Client: This site mixes oily side chains with charged ones, spread over helices, strands and loops. A binder has to cover the hydrophobic parts while finding partners for the polar groups it shields from water. The target is a DUF3783 domain-containing protein from Pectinatus.

Its sequence is: MDKRKEEKILLYNFSDEEYLNQISGIFKALRIQVVILKPEDYCQKIGYLLKLPGFSVVERDEDKDFDFNHEVLVFYNIKNKRLDEVLKKLRNADIEIIYKAVVTPLNRFWSLERLCLSIQKEHGYILEQKSKNE

My starting nanobody is: QLQLVESGGGLVQPGGSLRLSCAASGFIFTIFNMAWVRQPHGKGLEYIATIDHETGAAYYSDSVKGRFTISRDNAKNTLYLQMNSLKPEDTAMYYCARLSVDVEFGYLYKGQGTQVTVSS

This is the structural model for those sequences.
């Protein structure tokens, strides 16, 4: 495989199939691999969902559920210049996804659930800081 | 205002040691993951060490694993990098970084850096 095809975007909590197809089309046109996640993937490590070596499946706790009512994009191996291009294409298509995360050497060991909660928490703190500076 | 101020760099002989420090201010230090990244002259940024704010777990790149140790002192809002067995290949500008998962708001914020030069 071409090493540039290691760019991936994980899509989580997209309930509208037409909207999902529209967004996926934008990423595929940029030659980025699209991975559609299932609701039950909340318990899996990001590295497992990305199919990185050294990550094993986590058995789901059937008594636990995770209800995160927001679409999430997770960007893997997309350099800053390419990432700016992706974000511009989304804006030009009037696509507003609030929670957009980047995979790091650390957070690939996090569960998807932890990533979702962390980005939501950080987004709130960042917006609060911007409000105080106005 | 958000600030990361690195210190402790300098000239050292191969095999030597240095301890870098990073003073953090303007944000809640204890809720963010922190990292050290480096940039050799004319090259891109390399993640070398990160530390999870919740668990204390650390990740190291293969190039520094076993030689460098990341740590943090939450009471002092300070991040550290202990660098042992330094090699000429470790010569770079070293940056303290706050990691954010949010891509739109600057997922990596780094300070001005401190130069480390490993030479005979």
């Amino acid at each position: 495989m071409d090493k540039r095809k290691e760019e991936k975007i994980l899509l989580y909590n997209f309930s509208d199939e037409e909207y999902l197809n529209q967004i996926s089309g934008i990423f595929k046109a940029l030659r980025i691999q699209v991975v559609i996640l299932k609701p039950e993937d909340y318990c899996q490590k990001i590295g497992y969902l990305l199919k990185l070596p050294g990550f094993s499946v986590v058995e789901r706790d059937e008594d636990k559920d995770f209800d995160f009512n927001h679409e999430v994009l997770v960007f893997y191996n997309i350099k800053n210049k390419r990432l700016d291009e992706v974000l511009k294409k989304l804006r030009n298509a009037d696509i507003e996804i609030i929670y957009k995360a980047v995979v790091t050497p650390l957070n690939r060991f996090w569960s998807l659930e932890r990533l979702c909660l962390s980005i939501q928490k950080e987004h709130g703190y960042i917006l609060e800081q911007k409000s105080k500076n106005e | 205002q958000l600030q990361l101020v690195e210190s402790g760099g300098g000239l050292v002989q191969p095999g030597g040691s240095l301890r870098l420090s990073c003073a953090a201010s303007g944000f809640i230090f204890t809720i963010f993951n922190m990292a050290w990244v480096r940039q050799p002259h004319g090259k891109g940024l390399e993640y070398i060490a990160t530390i999870d704010h919740e668990t204390g777990a650390a990740y190291y790149s293969d190039s520094v694993k076993g030689r460098f140790t990341i740590s943090r002192d939450n009471a002092k809002n300070t991040l550290y990098l202990q660098m042992n067995s330094l090699k000429p290949e470790d010569t770079a500008m070293y940056y303290c970084a706050r990691l954010s998962v949010d891509v739109e708001f600057g997922y990596l914020y780094k300070g001005q850096g401190t130069q480390v030069t490993v030479s005979s």

Consultant: Every structure and effect here is computed, with nothing measured in a lab. Numbering is sequential along each chain and follows no antibody scheme. Mutations are always in the binder, and each design builds on the current lead, initially your starting sequence.

Client: What happens with I31->P, L99->R and D102->N?

Consultant: Together they are predicted to weaken binding. P31 keeps isoleucine's contact with target Y125, R99 trades a glancing contact with target E122 for packing against T104, and N102 adds a backbone hydrogen bond to target E122. These contacts don't explain the loss, and the starting design stays.

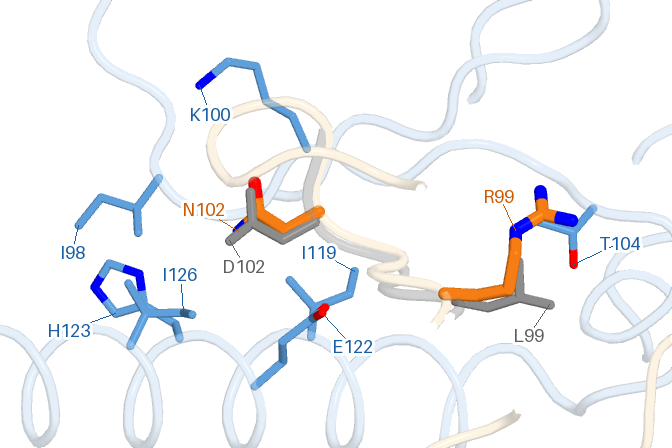
D102->N and L99->R near target T104, I119 and E122, with old side chains gray, new ones orange and target residues blue. Throughout, dashed lines are the polar contacts of just the one model drawn; the discussion ignores those that don't recur across predictions.

Client: How about N33->W, E54->H and Y107->S?

Consultant: Computed binding goes down. H54 gives up the salt bridge to target R114, W33 keeps target W110 but loses L106, and S107 loses tyrosine's hydrogen bond to target N80 and most of its contact with V102. Binder D52 and E104 also lose polar contacts, so the blame can't be assigned to one mutation.

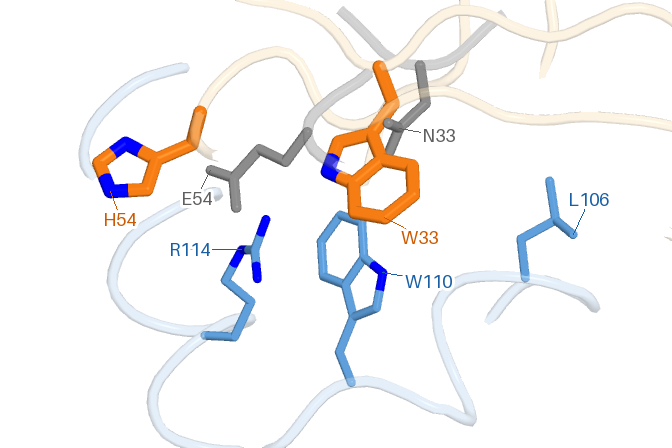
N33->W and E54->H beside target L106, W110 and R114.

Client: And V101->L with D102->N?

Consultant: This pair is predicted to strengthen binding and becomes the current lead. Both sit in the nanobody's third binding loop. L101 still lies against target W110 and I119 and gains S118, though it loses L115 and the backbone pairing with V102. N102 hydrogen-bonds to the backbone of target I98, which suits an amide, since it can donate a hydrogen where charged aspartate cannot. Its own backbone bonds to target E122, and binder F27 and I28 gain contacts with target Y125. Either mutation could be responsible.

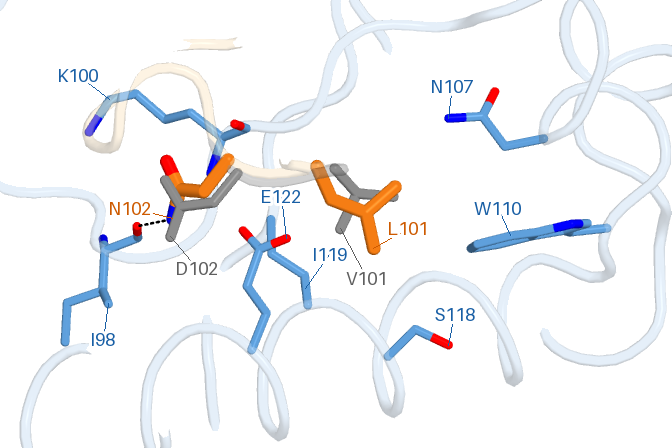
V101->L and D102->N among target I98, W110, S118, I119 and E122.

Client: What does I28->L do alone?

Consultant: It gives a predicted gain and is carried forward. In the first binding loop, both residues rest against target Y125 and make a backbone hydrogen bond to it. Leucine branches farther from the backbone and may fit more comfortably, but the contacts show no difference.

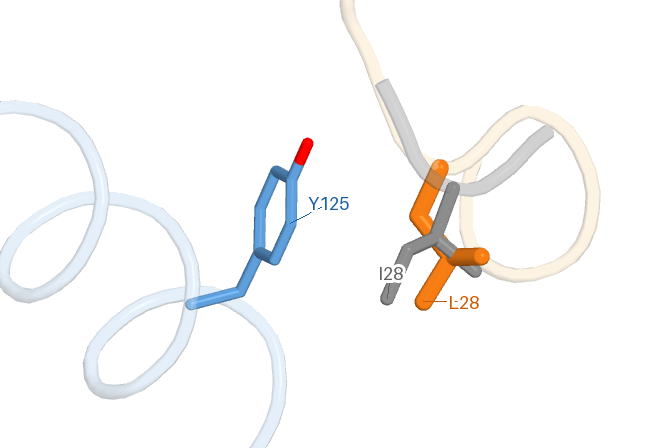
I28->L next to target Y125.

Client: What about I51->M?

Consultant: The predicted effect is negative, so I51 stays. Either residue only grazes target L106, which leaves the interface without an explanation. Isoleucine may suit the nanobody's own structure better.

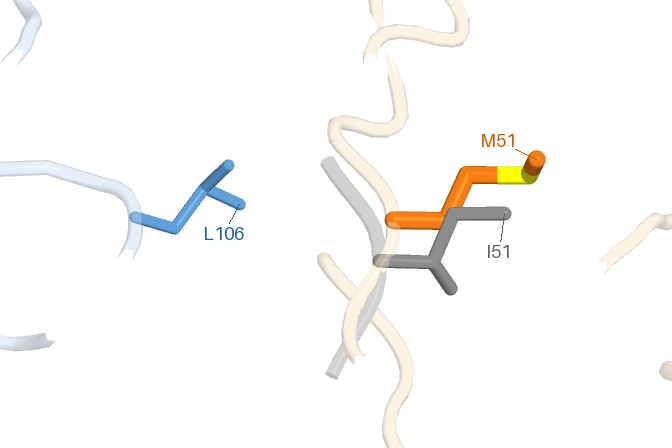
I51->M near target L106.

Client: Suppose we take L28->R and E54->D.

Consultant: That design is predicted to bind more weakly than the current lead. R28 preserves the contacts with target Y125, but D54 loses glutamate's packing and salt bridge with target R114. Aspartate has the same charge and is a carbon shorter, so reach may matter, though R28 could contribute too.

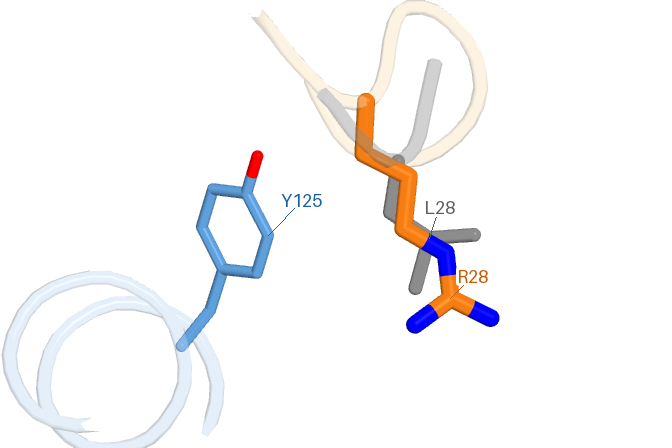
L28->R beside target Y125.

Client: How do L101->F, N102->S and Y107->L fare?

Consultant: Computed binding is about the same, and the current lead stands. F101 keeps leucine's packing partners, adds target A101 and restores backbone pairing with target V102. S102 exchanges hydrogen bonds to target I98 and E122 for one to H123. Position 107 has no stable contact either way. Gains and losses may cancel.

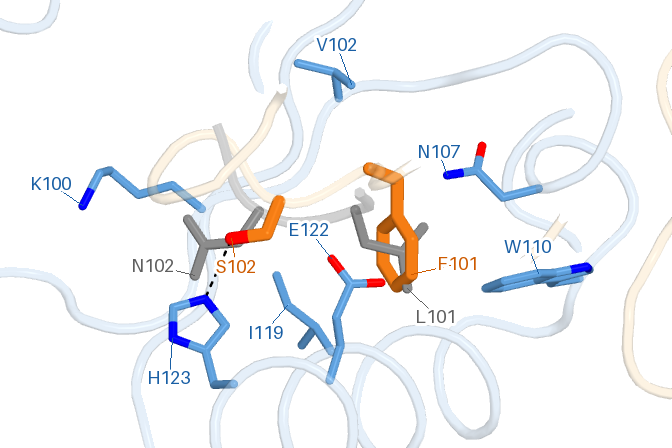
L101->F and N102->S among target V102, W110, I119 and H123.

Client: What of I31->E, E54->S and N102->H?

Consultant: They bring a large predicted loss. E31 forms a salt bridge with target K121 but gives up isoleucine's packing against K121 and Y125. S54 has only a hydrogen bond to target R114 in place of the salt bridge, and H102 loses the bonds to target I98 and E122. One new charge pair apparently can't repay all that.

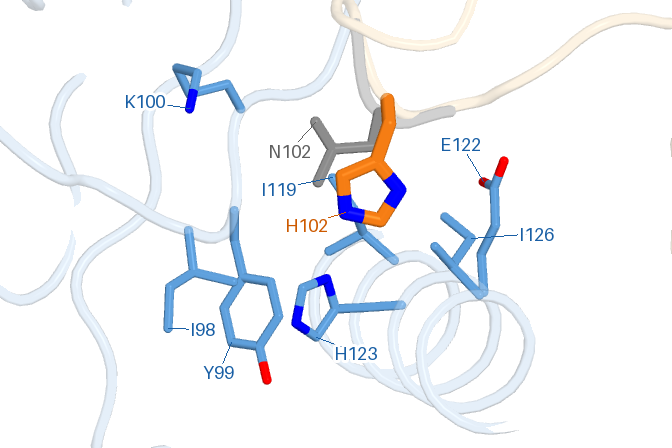
N102->H near target I98, I119 and E122.

Client: And I31->T, A58->L and E104->H?

Consultant: Computed binding falls sharply. In the current lead, I31 rests on target K121 and Y125, A58 just brushes target L106, and E104 forms a salt bridge with target K100. The mutant can't be placed reliably on the target, so its contacts and the cause remain uncertain.

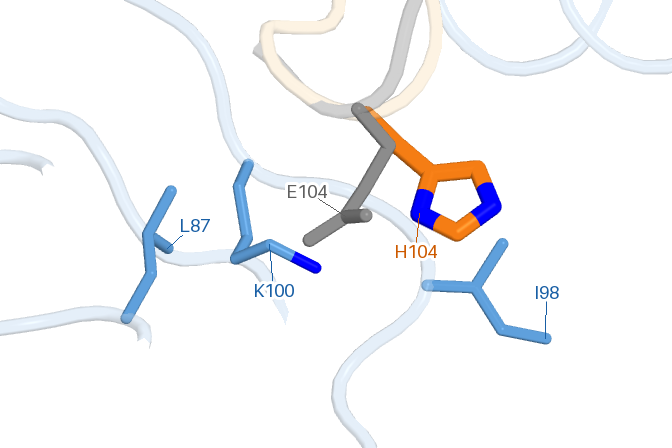
E104->H with target L87, I98 and K100.

Client: What about V103->I by itself?

Consultant: Predicted binding is essentially unchanged, so the current lead keeps valine. Both residues pair their backbone with target K100 and sit against target L87, K100 and V102. Isoleucine's extra carbon also reaches target L83, so this largely hydrophobic patch seems to have room for it.

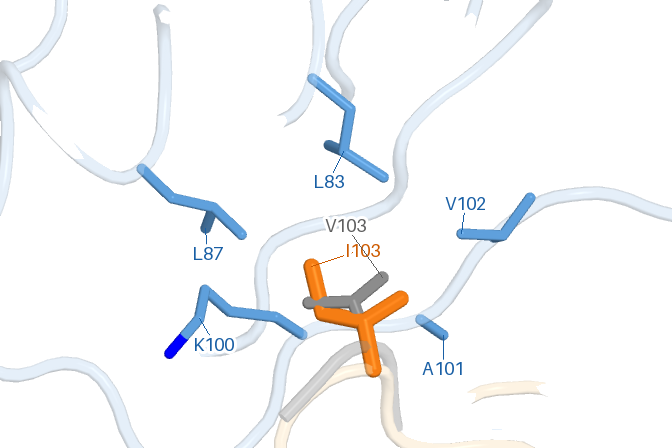
V103->I among target L83, L87, K100 and V102.

Client: How does E104->T with F105->L compare?

Consultant: It is predicted to bind much more weakly. Short, neutral T104 loses the salt bridge and nearly all contact with target K100. L105 holds on to target I126 but loses H123, which the phenyl ring reaches. The missing charge, the missing ring or both could be responsible.

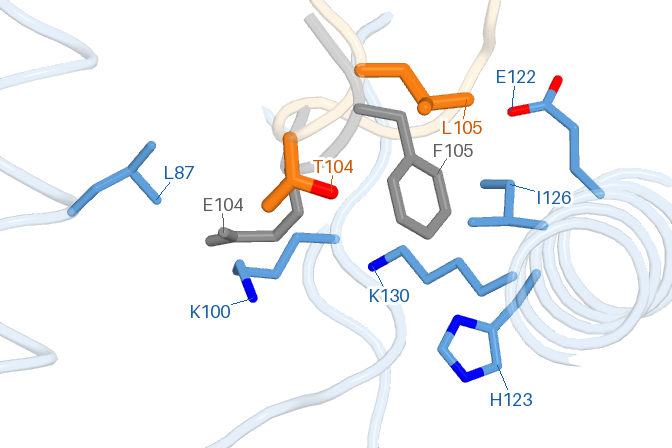
F105->L and E104->T near target K100, H123 and I126.

Client: And F105->Y alone?

Consultant: The predicted effect is neutral, and the current lead stays. Tyrosine keeps the ring against target H123 and I126 and adds a hydrogen bond to H123. That bond may only repay the cost of taking a hydroxyl out of water.

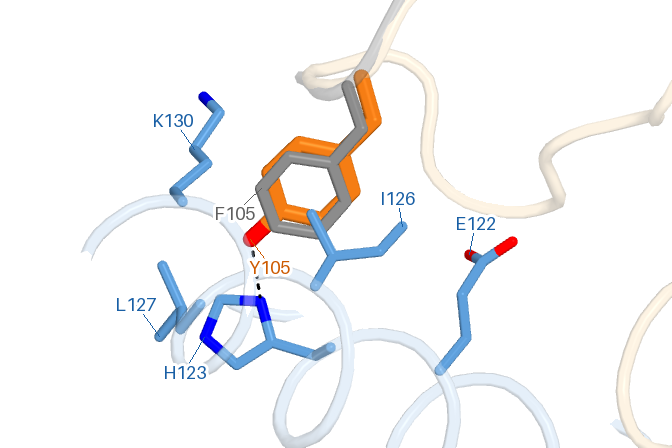
F105->Y beside target E122, H123 and I126.

Client: What follows from L101->A and E104->Y?

Consultant: They are predicted to weaken binding greatly. A101 pairs with the backbone of target V102 but loses leucine's packing against target W110, S118 and I119. Y104 abandons target K100 for I126, and binder N102 loses its hold on target I98 and I119. An underfilled hydrophobic patch and a broken salt bridge are both plausible causes.

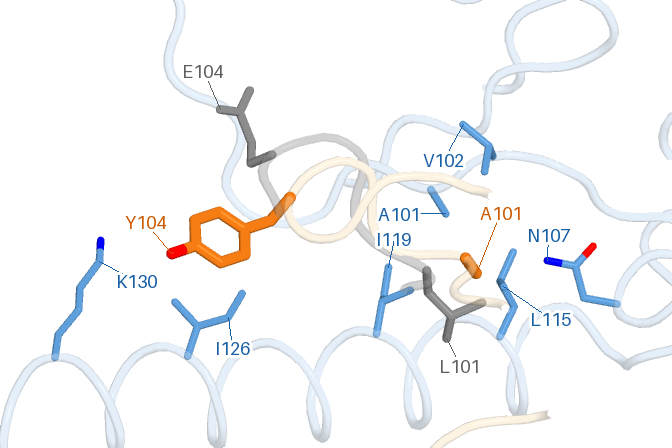
L101->A and E104->Y among target V102, I119 and I126.

Client: What about S100->I, N102->Q and F105->W?

Consultant: Computed binding drops. I100 makes fuller contact with target E122 than serine does. Q102 hydrogen-bonds to target H123 instead of the I98 backbone, while W105 keeps target I126 and swaps H123 for K130. The larger residues add contacts, but perhaps at the expense of better-placed ones.

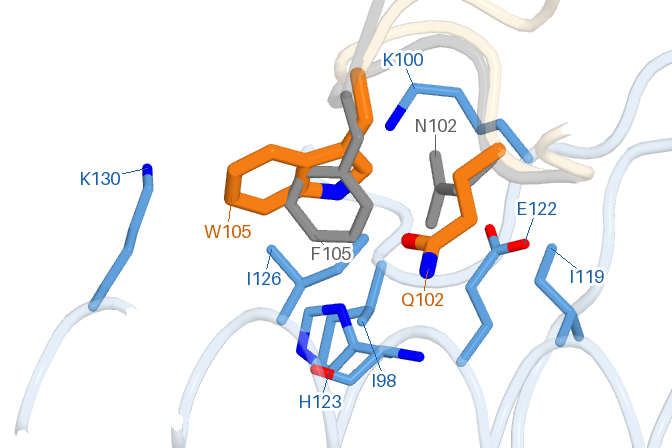
N102->Q and F105->W near target I98, H123, I126 and K130.

Client: How about N33->F with T50->K?

Consultant: The predicted effect is strongly negative. F33 keeps target L106 and adds W110, whereas K50 loses threonine's packing against L106 and only skims target T104, P105 and L106. A long, charged lysine without a partner may suit this spot poorly, although the bulk of F33 could also be at fault.

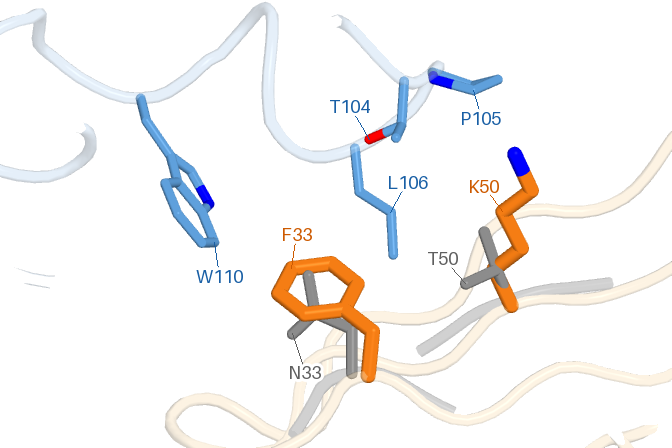
N33->F and T50->K beside target T104, P105, L106 and W110.

Client: And H53->N, V103->I and F105->Y?

Consultant: This design is predicted to bind more tightly and becomes the current lead. Where histidine only brushes target W110 and R114, N53 hydrogen-bonds to R114. I103 adds target F75 and L83 to valine's contacts, and Y105 adds packing against target E122 and a hydrogen bond to H123. Those two mutations are each neutral alone, which points to N53 or to a combined effect, but no design isolates N53.

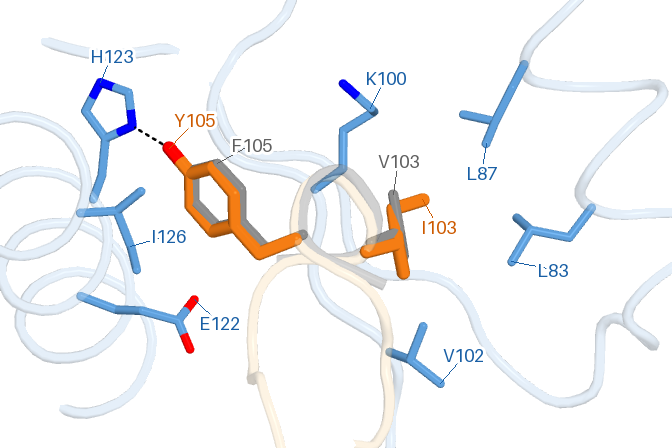
V103->I and F105->Y among target L83, L87, E122, H123 and I126.

Client: Which design is best overall?

Consultant: That one, which carries I28->L, H53->N, V101->L, D102->N, V103->I and F105->Y. It is predicted to bind far more tightly than the start, and its interface is modelled with confidence.

Its sequence is: QLQLVESGGGLVQPGGSLRLSCAASGFLFTIFNMAWVRQPHGKGLEYIATIDNETGAAYYSDSVKGRFTISRDNAKNTLYLQMNSLKPEDTAMYYCARLSLNIEYGYLYKGQGTQVTVSS

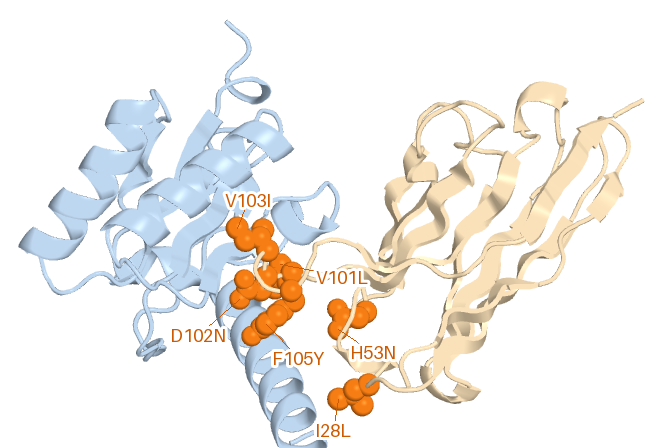
The whole final complex, with the target pale blue, the binder pale orange and side chains that differ from the start as orange spheres.

Client: So what does this target want from a binder?

Consultant: The predictions favor a third loop that alternates hydrophobic and polar residues. Binder 101 suits a large hydrophobe against target W110 and I119, and 102 an asparagine that reaches the target's I98 backbone. Valine or isoleucine at 103 meets the patch around target L87, glutamate at 104 pairs with target K100, and phenylalanine or tyrosine at 105 covers target H123 and I126.

Around that core, they favor binder L28 and I31 against target Y125, and binder D52, N53 and E54 around target R114. They disfavor methionine at 51 and designs that replace E54 or E104, shrink 101 to alanine, or put bulky residues at 33 and 50. Apart from the methionine, those warnings come from combined mutations, so each position's share is an inference.